Side-chain choices in a minibinder against a gamma-glutamyl-gamma-aminobutyrate hydrolase family protein

The surface that this binder covers is built mostly from loops, where nonpolar side chains lie among backbone groups capable of hydrogen bonding. It belongs to a gamma-glutamyl-gamma-aminobutyrate hydrolase family protein from Planctomycetota, and the binder, a 65-residue miniprotein, meets it with three strands. All structures and effects on binding described here are computed, reflecting a prediction model's judgment of the interface rather than any measurement.

Target sequence: MNLSRPFIGLTADFVDGYARLRRTYLDVVEAAGGIPIILPPKHELRREMLDRMDGIILTGGDDIDVSQFGIALHAKAQCMASERQASEFALLRELDARPEIPVLGICLGMQMMGVHRGAVLIQHLADVLPHADRHGNDAIHDVESDASIALGSGAVRSWHHQALADAKGFEIVSRSDDGVIEGILDSNRRFYLGVQWHPERTETVATGLDVVRLLVTASR

Starting binder sequence: MSRPPRYRFVVVELPIDPRATPEEIARHAERQAAREFRDFRVVAMEIARPGVLDAVVRANEDDRR

Predicted complex (target, then binder):
């Protein structure tokens, strides 16, 4: 068991010439007992970055450009910078070879974990749900998580308009009551969990800070 | 039945004639989903590649055929 604070790599966006992410990611990692390290979206450096990290958080952001997979892009999609998308999929490919590295995917990060394995992305929830706004605008709603794992249930902060329609080899470990997949797990890896909500902004301890604590504990 | 229905999204991959009309595609997706579910709605359809449809179905998981 490693008792030092683990280095937790956090993916970042390129916006207006800056590599950046919201401070809430840094704050929640520190509160969970980890050392947050911002990883720039540099696809060629992903292998060497992973050599230096104890765990990884795939952070939130703008939408996946699914046209790269031959799927028509929805009119409401607002895609991330192409360099970020390339670096995120490069990181996921490197992580495939390293089942021992703990990974938490948050919001976009969960969606990218799913899409990387061929899951179908619902590109605009308002097309398919009567009350899709409950998932947007930092709204609060409940999730129900699998009692057999340590993932909490309860109120979450949510800001997404897309969601995975299926899990493609992941276990589904959390849902909202409208059927949206809220959590996915690969139990064949040391720790490989995706959540659709924002634990870094969620006030409820069980669905906020404790989710990040699961990653940090697995990173020790 | 004392508990509320559990609606879920399910993706059904279906072969289709690439020249099928939107109406023919919708009926095919409806018929295929009806083989598995009694209480469902086809909510989205995407052509994954020529001849292959991904149909997104929202269905009551507790009321399968």
């Amino acid at each position: 068991m490693n008792l030092s604070r683990p280095f937790i790599g956090l993916t970042a966006d390129f916006v207006d010439g800056y590599a950046r992410l919201r401070r809430t990611y840094l704050d929640v990692v520190e509160a969970a007992g980890g050392i947050p390290i911002i990883l720039p979206p540099k696809h060629e450096l992903r292998r060497e970055m992973l050599d230096r990290m104890d765990g990884i958080i795939l952070t939130g952001g703008d939408d996946i450009d699914v046209s790269q997979f031959g799927i028509a892009l929805h009119a409401k999609a607002q895609c991330m910078a192409s360099e970020r998308q390339a670096s995120e999929f490069a990181l996921l490919r490197e992580l495939d070879a390293r089942p021992e590295i703990p990974v938490l995917g948050i919001c976009l990060g969960m969606q990218m974990m799913g899409v990387h394995r061929g899951a179908v992305l619902i590109q605009h929830l308002a097309d398919v749900l009567p009350h899709a706004d409950r998932h947007g605008n930092d709204a609060i709603h409940d999730v129900e998580s699998d009692a057999s794992i340590a993932l909490g249930s309860g109120a979450v902060r949510s800001w997404h308009h897309q969601a995975l329609a299926d899990a493609k080899g992941f276990e589904i470990v959390s849902r909202s009551d409208d059927g949206v997949i809220e959590g996915i797990l690969d139990s064949n890896r040391r720790f490989y969990l995706g959540v659709q909500w924002h634990p870094e902004r969620t006030e409820t301890v069980a669905t906020g800070l404790d989710v990040v604590r699961l990653l940090v504990t697995a990173s020790r | 039945m004392s508990r509320p229905p559990r609606y879920r999204f399910v993706v059904v991959e279906l072969p289709i004639d690439p020249r099928a009309t939107p109406e023919e595609i919708a009926r095919h997706a409806e018929r295929q989903a009806a083989r598995e579910f009694r209480d469902f709605r086809v909510v989205a359809m995407e052509i994954a590649r020529p001849g292959v449809l991904d149909a997104v179905v929202r269905a009551n998981e507790d009321d399968r055929r």

In the starting model, Phe9 on the binder's first strand nestles among target residues Ile122, Val128, Leu129, Ala165, Gly179 and Val180. On the same strand, Val11 rests against the target's Val120, Ala165 and Asp166, and Arg8 lies against the target's Arg175 despite their shared positive charge. The second strand reaches the target's Val128 and Ile71, and the third meets its Val120, Leu129, Ala165 and Asp178. Each variant is made from, and compared with, the current lead, meaning the best design so far. At the outset that is the starting binder.

V43I, on the binder's second strand, has a negative predicted effect. Val43 sits against Val128, a helical residue of the target, and with isoleucine in its place the model cannot position the binder reliably. Isoleucine keeps the branched, nonpolar character of valine and adds only one carbon, so the fit here may be sensitive to shape. Valine stays.

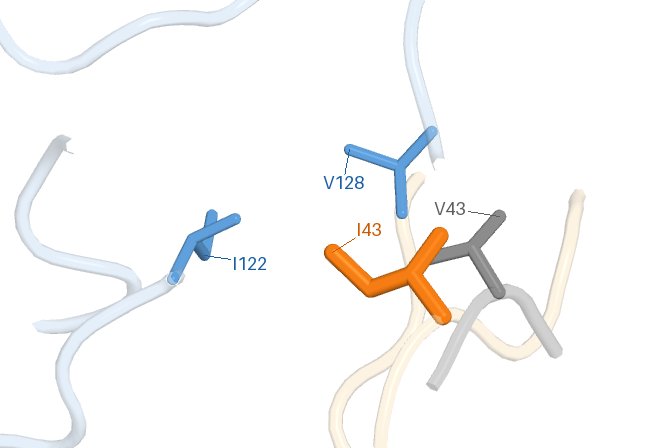
V43I beside target Ile122 and Val128, with the old side chain in gray, the new one in orange and target residues in blue. Only one of the repeated predictions is pictured each time, with dashes for its possible hydrogen bonds; the description keeps to bonds found in a majority of the models.

With R41M, on the same strand, predicted binding is reduced. The binder's Arg41 only grazes target Val128, yet the methionine variant has no dependable bound arrangement. Methionine retains a long, flexible chain while giving up the charge and hydrogen-bond donors of arginine. Those groups may matter, although so light a contact does not explain the result. The current lead keeps arginine.

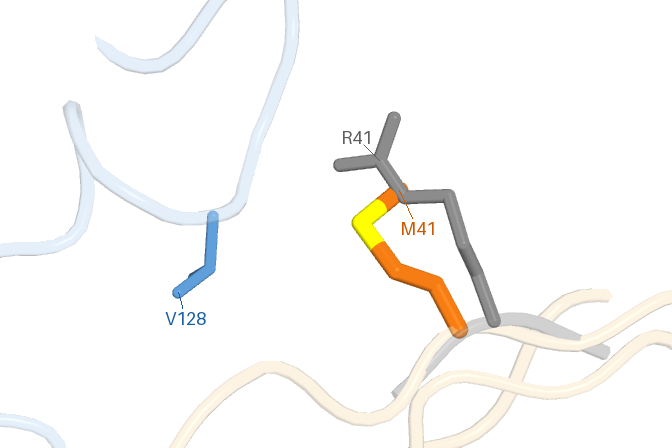
R41M shown with target Val128.

I47V leaves predicted binding essentially unchanged. Ile47, farther along the binder's second strand, brushes the target's Gly70, and valine makes similarly faint contact with Gly70 and Ile71. There appears to be little packing to lose by trimming this side chain. The substitution is not carried forward.

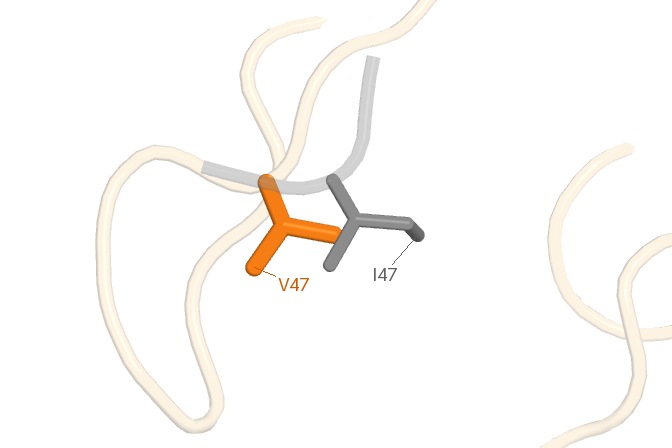
I47V, with no target residue near enough to be drawn.

The predicted effect of V56N, on the third strand, is negative. The binder's Val56 presses against target Ala165, whereas the asparagine variant cannot be placed on the target with confidence. A plausible reason is that an amide needs hydrogen-bond partners, which the methyl group of an alanine cannot supply. Asparagine is also less suited to a strand than valine, which is retained.

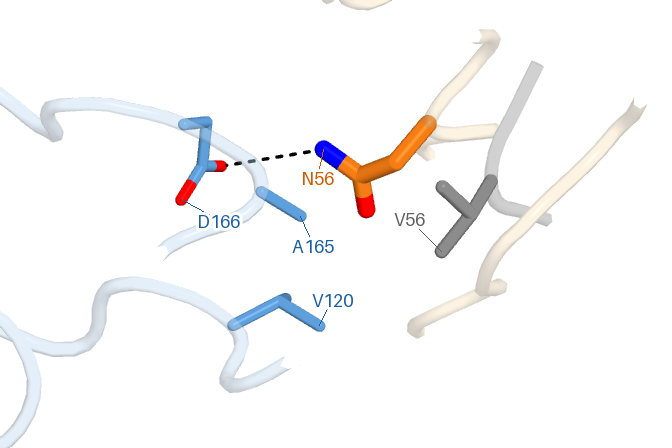
V56N with target Val120, Ala165 and Asp166.

A44Q, on the second strand, greatly improves predicted binding. The binder's Ala44 makes no consistent contact with the target, but glutamine forms hydrogen bonds to the backbone of target Leu121 and Gln123. Loops often leave backbone groups available, and a glutamine amide can both donate and accept hydrogen bonds. The gain probably comes from reaching these groups, which flank the same target Ile122 that the binder's Phe9 touches. This variant becomes the current lead.

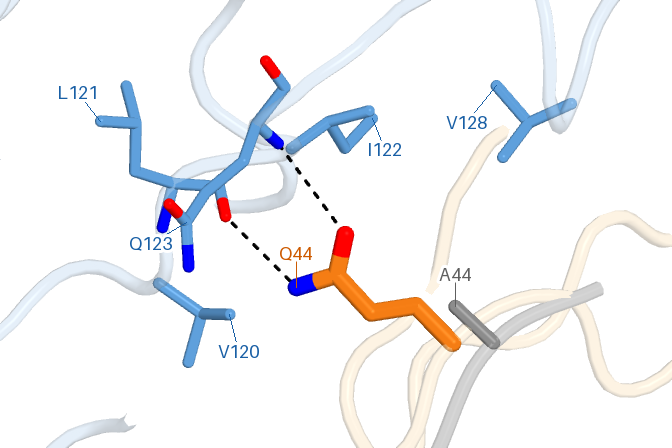
A44Q alongside target Val120, Leu121, Ile122, Gln123 and Val128.

For F9M/R41M, predicted binding is sharply reduced. Methionine at binder position 9 still meets the target's Ile122, Val128 and Leu129, but lacks the ring's contacts with Ala165, Gly179 and Val180. Position 41 loses its light touch on target Asp127 and Val128, and the binder's Arg58 loses its hydrogen bond to the backbone of target Asp178. A slender methionine may underfill the space that phenylalanine occupies, but R41M is already unfavorable alone in the starting binder, so the loss cannot be assigned to position 9 only. Neither substitution is kept.

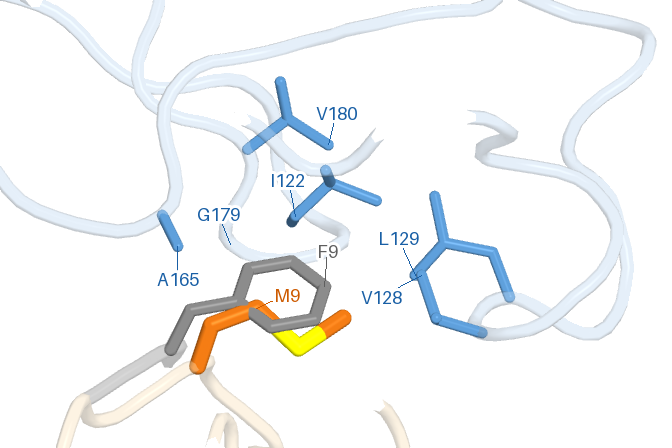
F9M among target Ile122, Val128, Leu129, Ala165, Gly179 and Val180.

R58I, on the third strand, has a negative predicted effect. The binder's Arg58 lies along target Leu129 and hydrogen bonds to the backbone of target Asp178. Isoleucine only skims these residues and Val128, probably because it is shorter and has no polar tip. A hydrogen bond appears between the binder's Arg41 and the backbone of target Val128, but it evidently does not compensate, and the current lead stands.

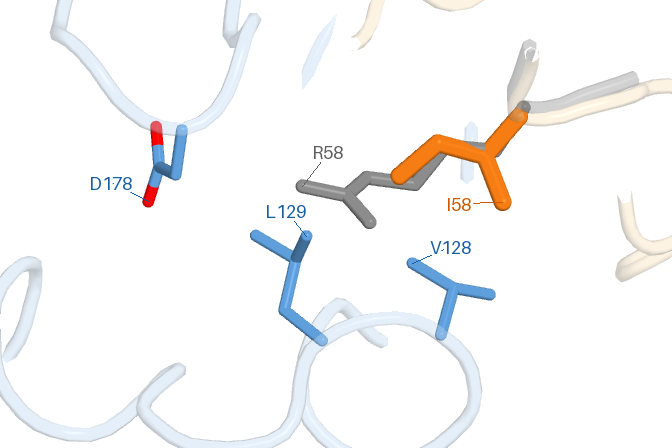
R58I near target Val128, Leu129 and Asp178.

E61D, in a binder loop, reduces predicted binding. Neither glutamate nor aspartate holds a contact with the target, and the differences appear elsewhere. The binder's Tyr7 gains packing against target Leu129 and Pro130, along with a hydrogen bond between its backbone and that of target Asp178. Meanwhile, binder Phe9 loses target Gly179 and Val180, and binder Arg58 no longer rests on target Leu129. This rearrangement seems a poor trade, though the contacts do not show why a shorter loop side chain would cause it. Glutamate stays.

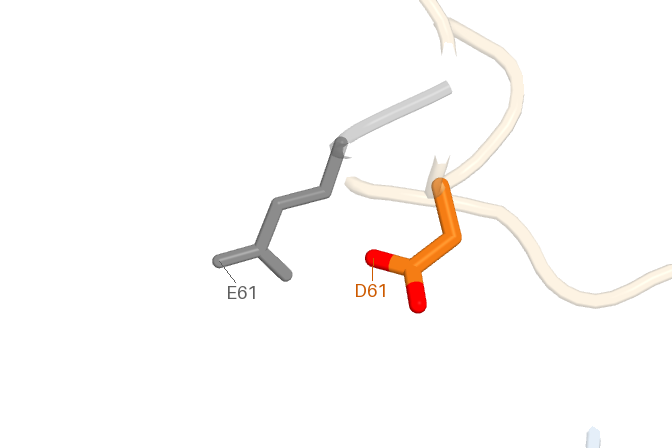
E61D, with no target residue within drawing range.

With D54H/R58Y, both on the third strand, the predicted effect is positive. Histidine at binder position 54 sits against target Val120, as aspartate does. Tyrosine at position 58 preserves the packing against target Leu129 and the hydrogen bond to the backbone of target Asp178, and the binder's Arg41 gains a hydrogen bond to the backbone of target Val128.

A largely neutral histidine may be a better neighbor for valine than a charged carboxylate, while tyrosine combines a broad nonpolar face with a polar tip. Neither substitution is tested alone, so the credit belongs to the pair. Both join Gln44 in the current lead.

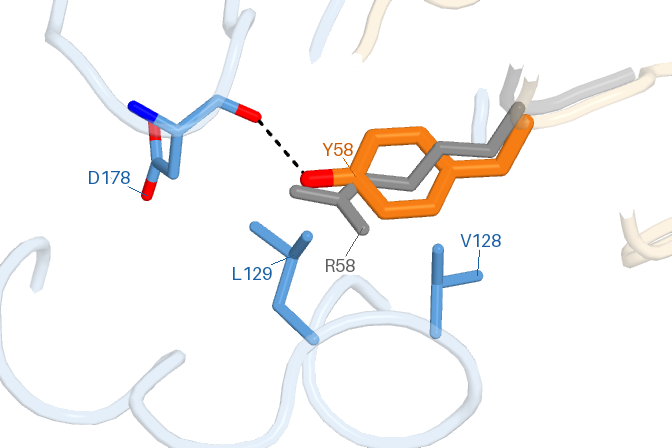
R58Y with target Val128, Leu129 and Asp178.

F9Y/V43N has a strongly negative predicted effect. The binder's Tyr9 keeps target Ile122 and Val128 and picks up Leu125, but loses Leu129, Ala165, Gly179 and Val180. Binder Asn43 still touches target Val128. Elsewhere, the binder's Arg41 exchanges its hydrogen bond to Val128 for packing, its Tyr58 also meets Val128, and its Gln44 settles against target Ile122. The added hydroxyl may push the ring out of its nonpolar seat, and asparagine may be a poor partner for valine, but their contributions cannot be separated. The pair is set aside.

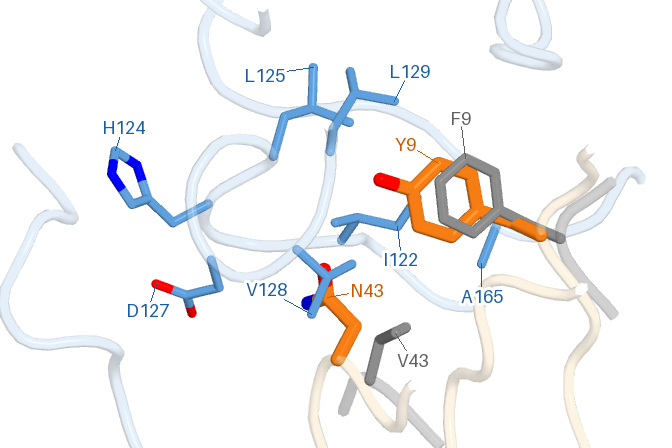
F9Y/V43N with target Ile122, His124, Leu125, Asp127, Val128, Leu129 and Ala165.

Under V43N/Y58P, predicted binding is greatly reduced. In the current lead, these binder positions engage the target's Val128, Leu129 and Asp178, but the variant yields no trustworthy complex to compare. Proline lacks the reach and hydroxyl of tyrosine and tends to disrupt strands, while asparagine brings polarity to a nonpolar contact. Either or both could be responsible, and neither is adopted.

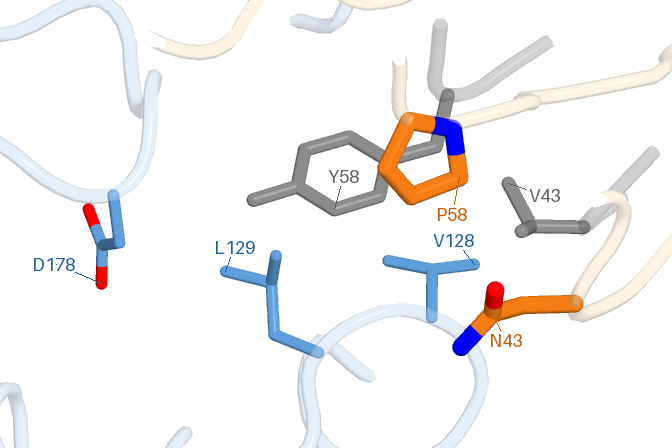
V43N/Y58P beside target Val128, Leu129 and Asp178.

V12L, on the binder's first strand, is about neutral for predicted binding. Neither valine nor leucine has a persistent target contact, although the adjacent Val11 does. Successive side chains on a strand point to opposite faces, which probably explains how a position so close to the interface tolerates extra bulk. The current lead keeps valine.

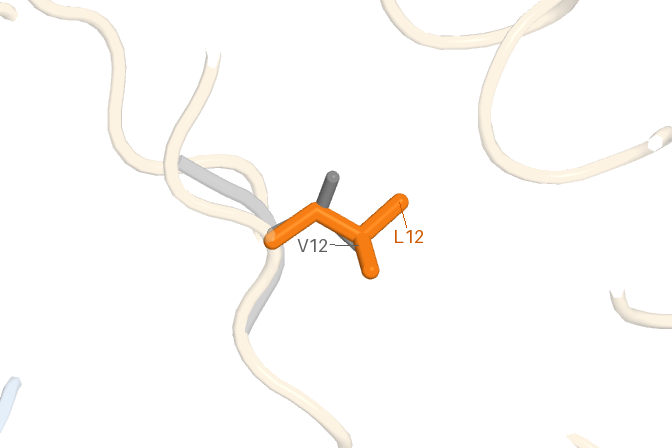
V12L, with no target residue close enough to appear.

E23D also leaves predicted binding about where it is. This position lies in the binder's first helix, and neither acidic side chain engages the target in a sustained way. Shortening it while keeping the charge seems to matter little to the interface, and the substitution is not taken up.

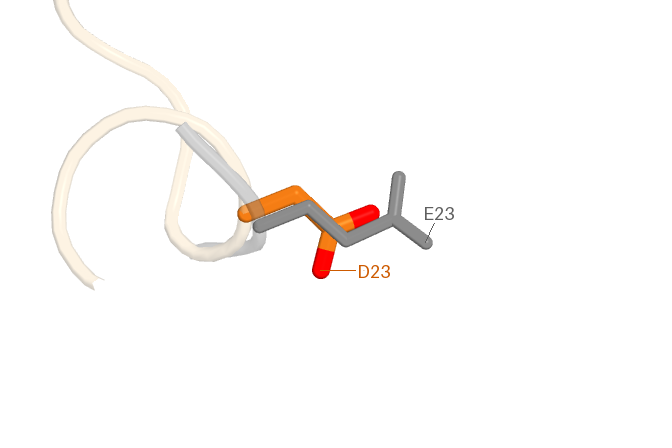
E23D, with no target residue near enough to be shown.

With F9R, predicted binding is severely reduced. The binder's Phe9 occupies the nonpolar patch around target Ile122, Leu129 and Ala165, and with arginine there the model finds no convincing placement for the binder. Burying a charge among such side chains is probably costly, as is losing the ring's packing. Phenylalanine stays.

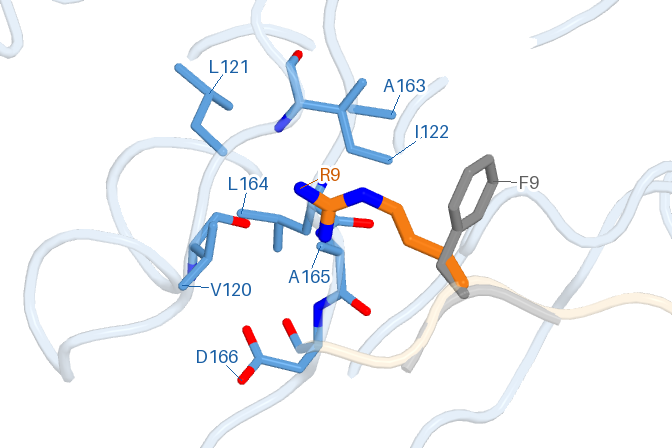
F9R laid onto the current lead's pose, with target Val120, Leu121, Ile122, Ala163, Leu164, Ala165 and Asp166.

The predicted effect of M45L/A48P, both on the second strand, is negligible. Binder position 45 has no stable target contact as either methionine or leucine. The binder's Ala48 lightly touches target Phe69 and Ile71, and proline packs more firmly against Ile71. That closer contact brings no evident advantage, so the current lead is retained.

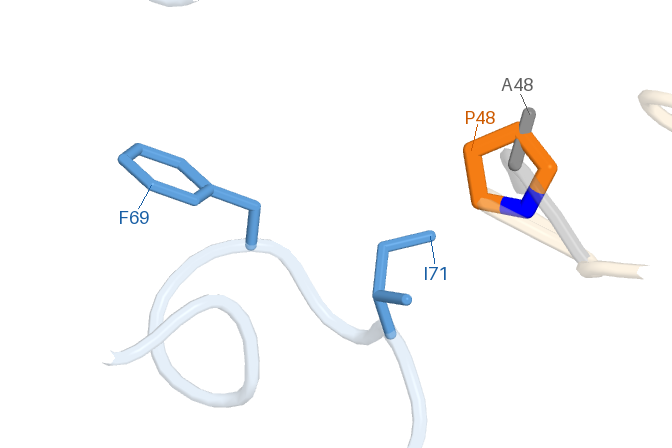
A48P with target Phe69 and Ile71.

A48P alone leaves predicted binding nearly unchanged. Here proline, like alanine, only brushes target Phe69 and Ile71, suggesting that this edge of the interface contributes little. Alanine is kept.

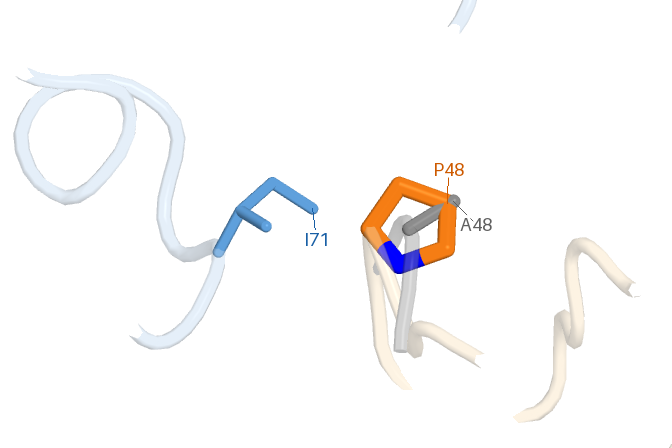
A48P beside target Ile71.

The best design overall carries A44Q/D54H/R58Y. Its predicted binding is much improved over that of the starting binder, and its interface is modelled with confidence.

Final binder sequence: MSRPPRYRFVVVELPIDPRATPEEIARHAERQAAREFRDFRVVQMEIARPGVLHAVVYANEDDRR

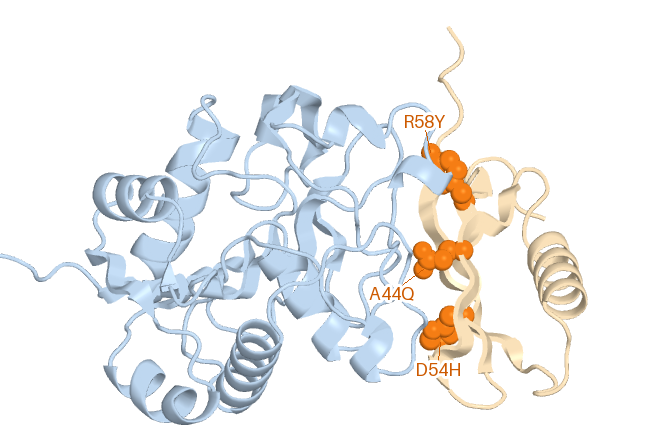
The whole final complex, with the target in pale blue, the binder in pale orange and the side chains that differ from the start as orange spheres.

Against this target, the predictions favor a closely fitted nonpolar center bordered by hydrogen bonds to the target's backbone. At the center, they prefer phenylalanine at binder position 9, with compact valines at 43 against target Val128 and at 56 against target Ala165. The binder's Arg8, Val11 and Glu46 add packing, though no variant tests them.

Around that center, they favor long side chains with polar tips: glutamine at binder position 44 for target Leu121 and Gln123, arginine at 41 for target Val128, and tyrosine at 58 for target Asp178, the last paired with histidine at 54 against target Val120. They disfavor a charge at position 9, extra bulk at 43, an amide at 56, loss of the polar tip at 41 or 58, and a shorter acid at 61. Methionine or tyrosine at 9, asparagine at 43 and proline at 58 also look unpromising, although each is seen only alongside another substitution.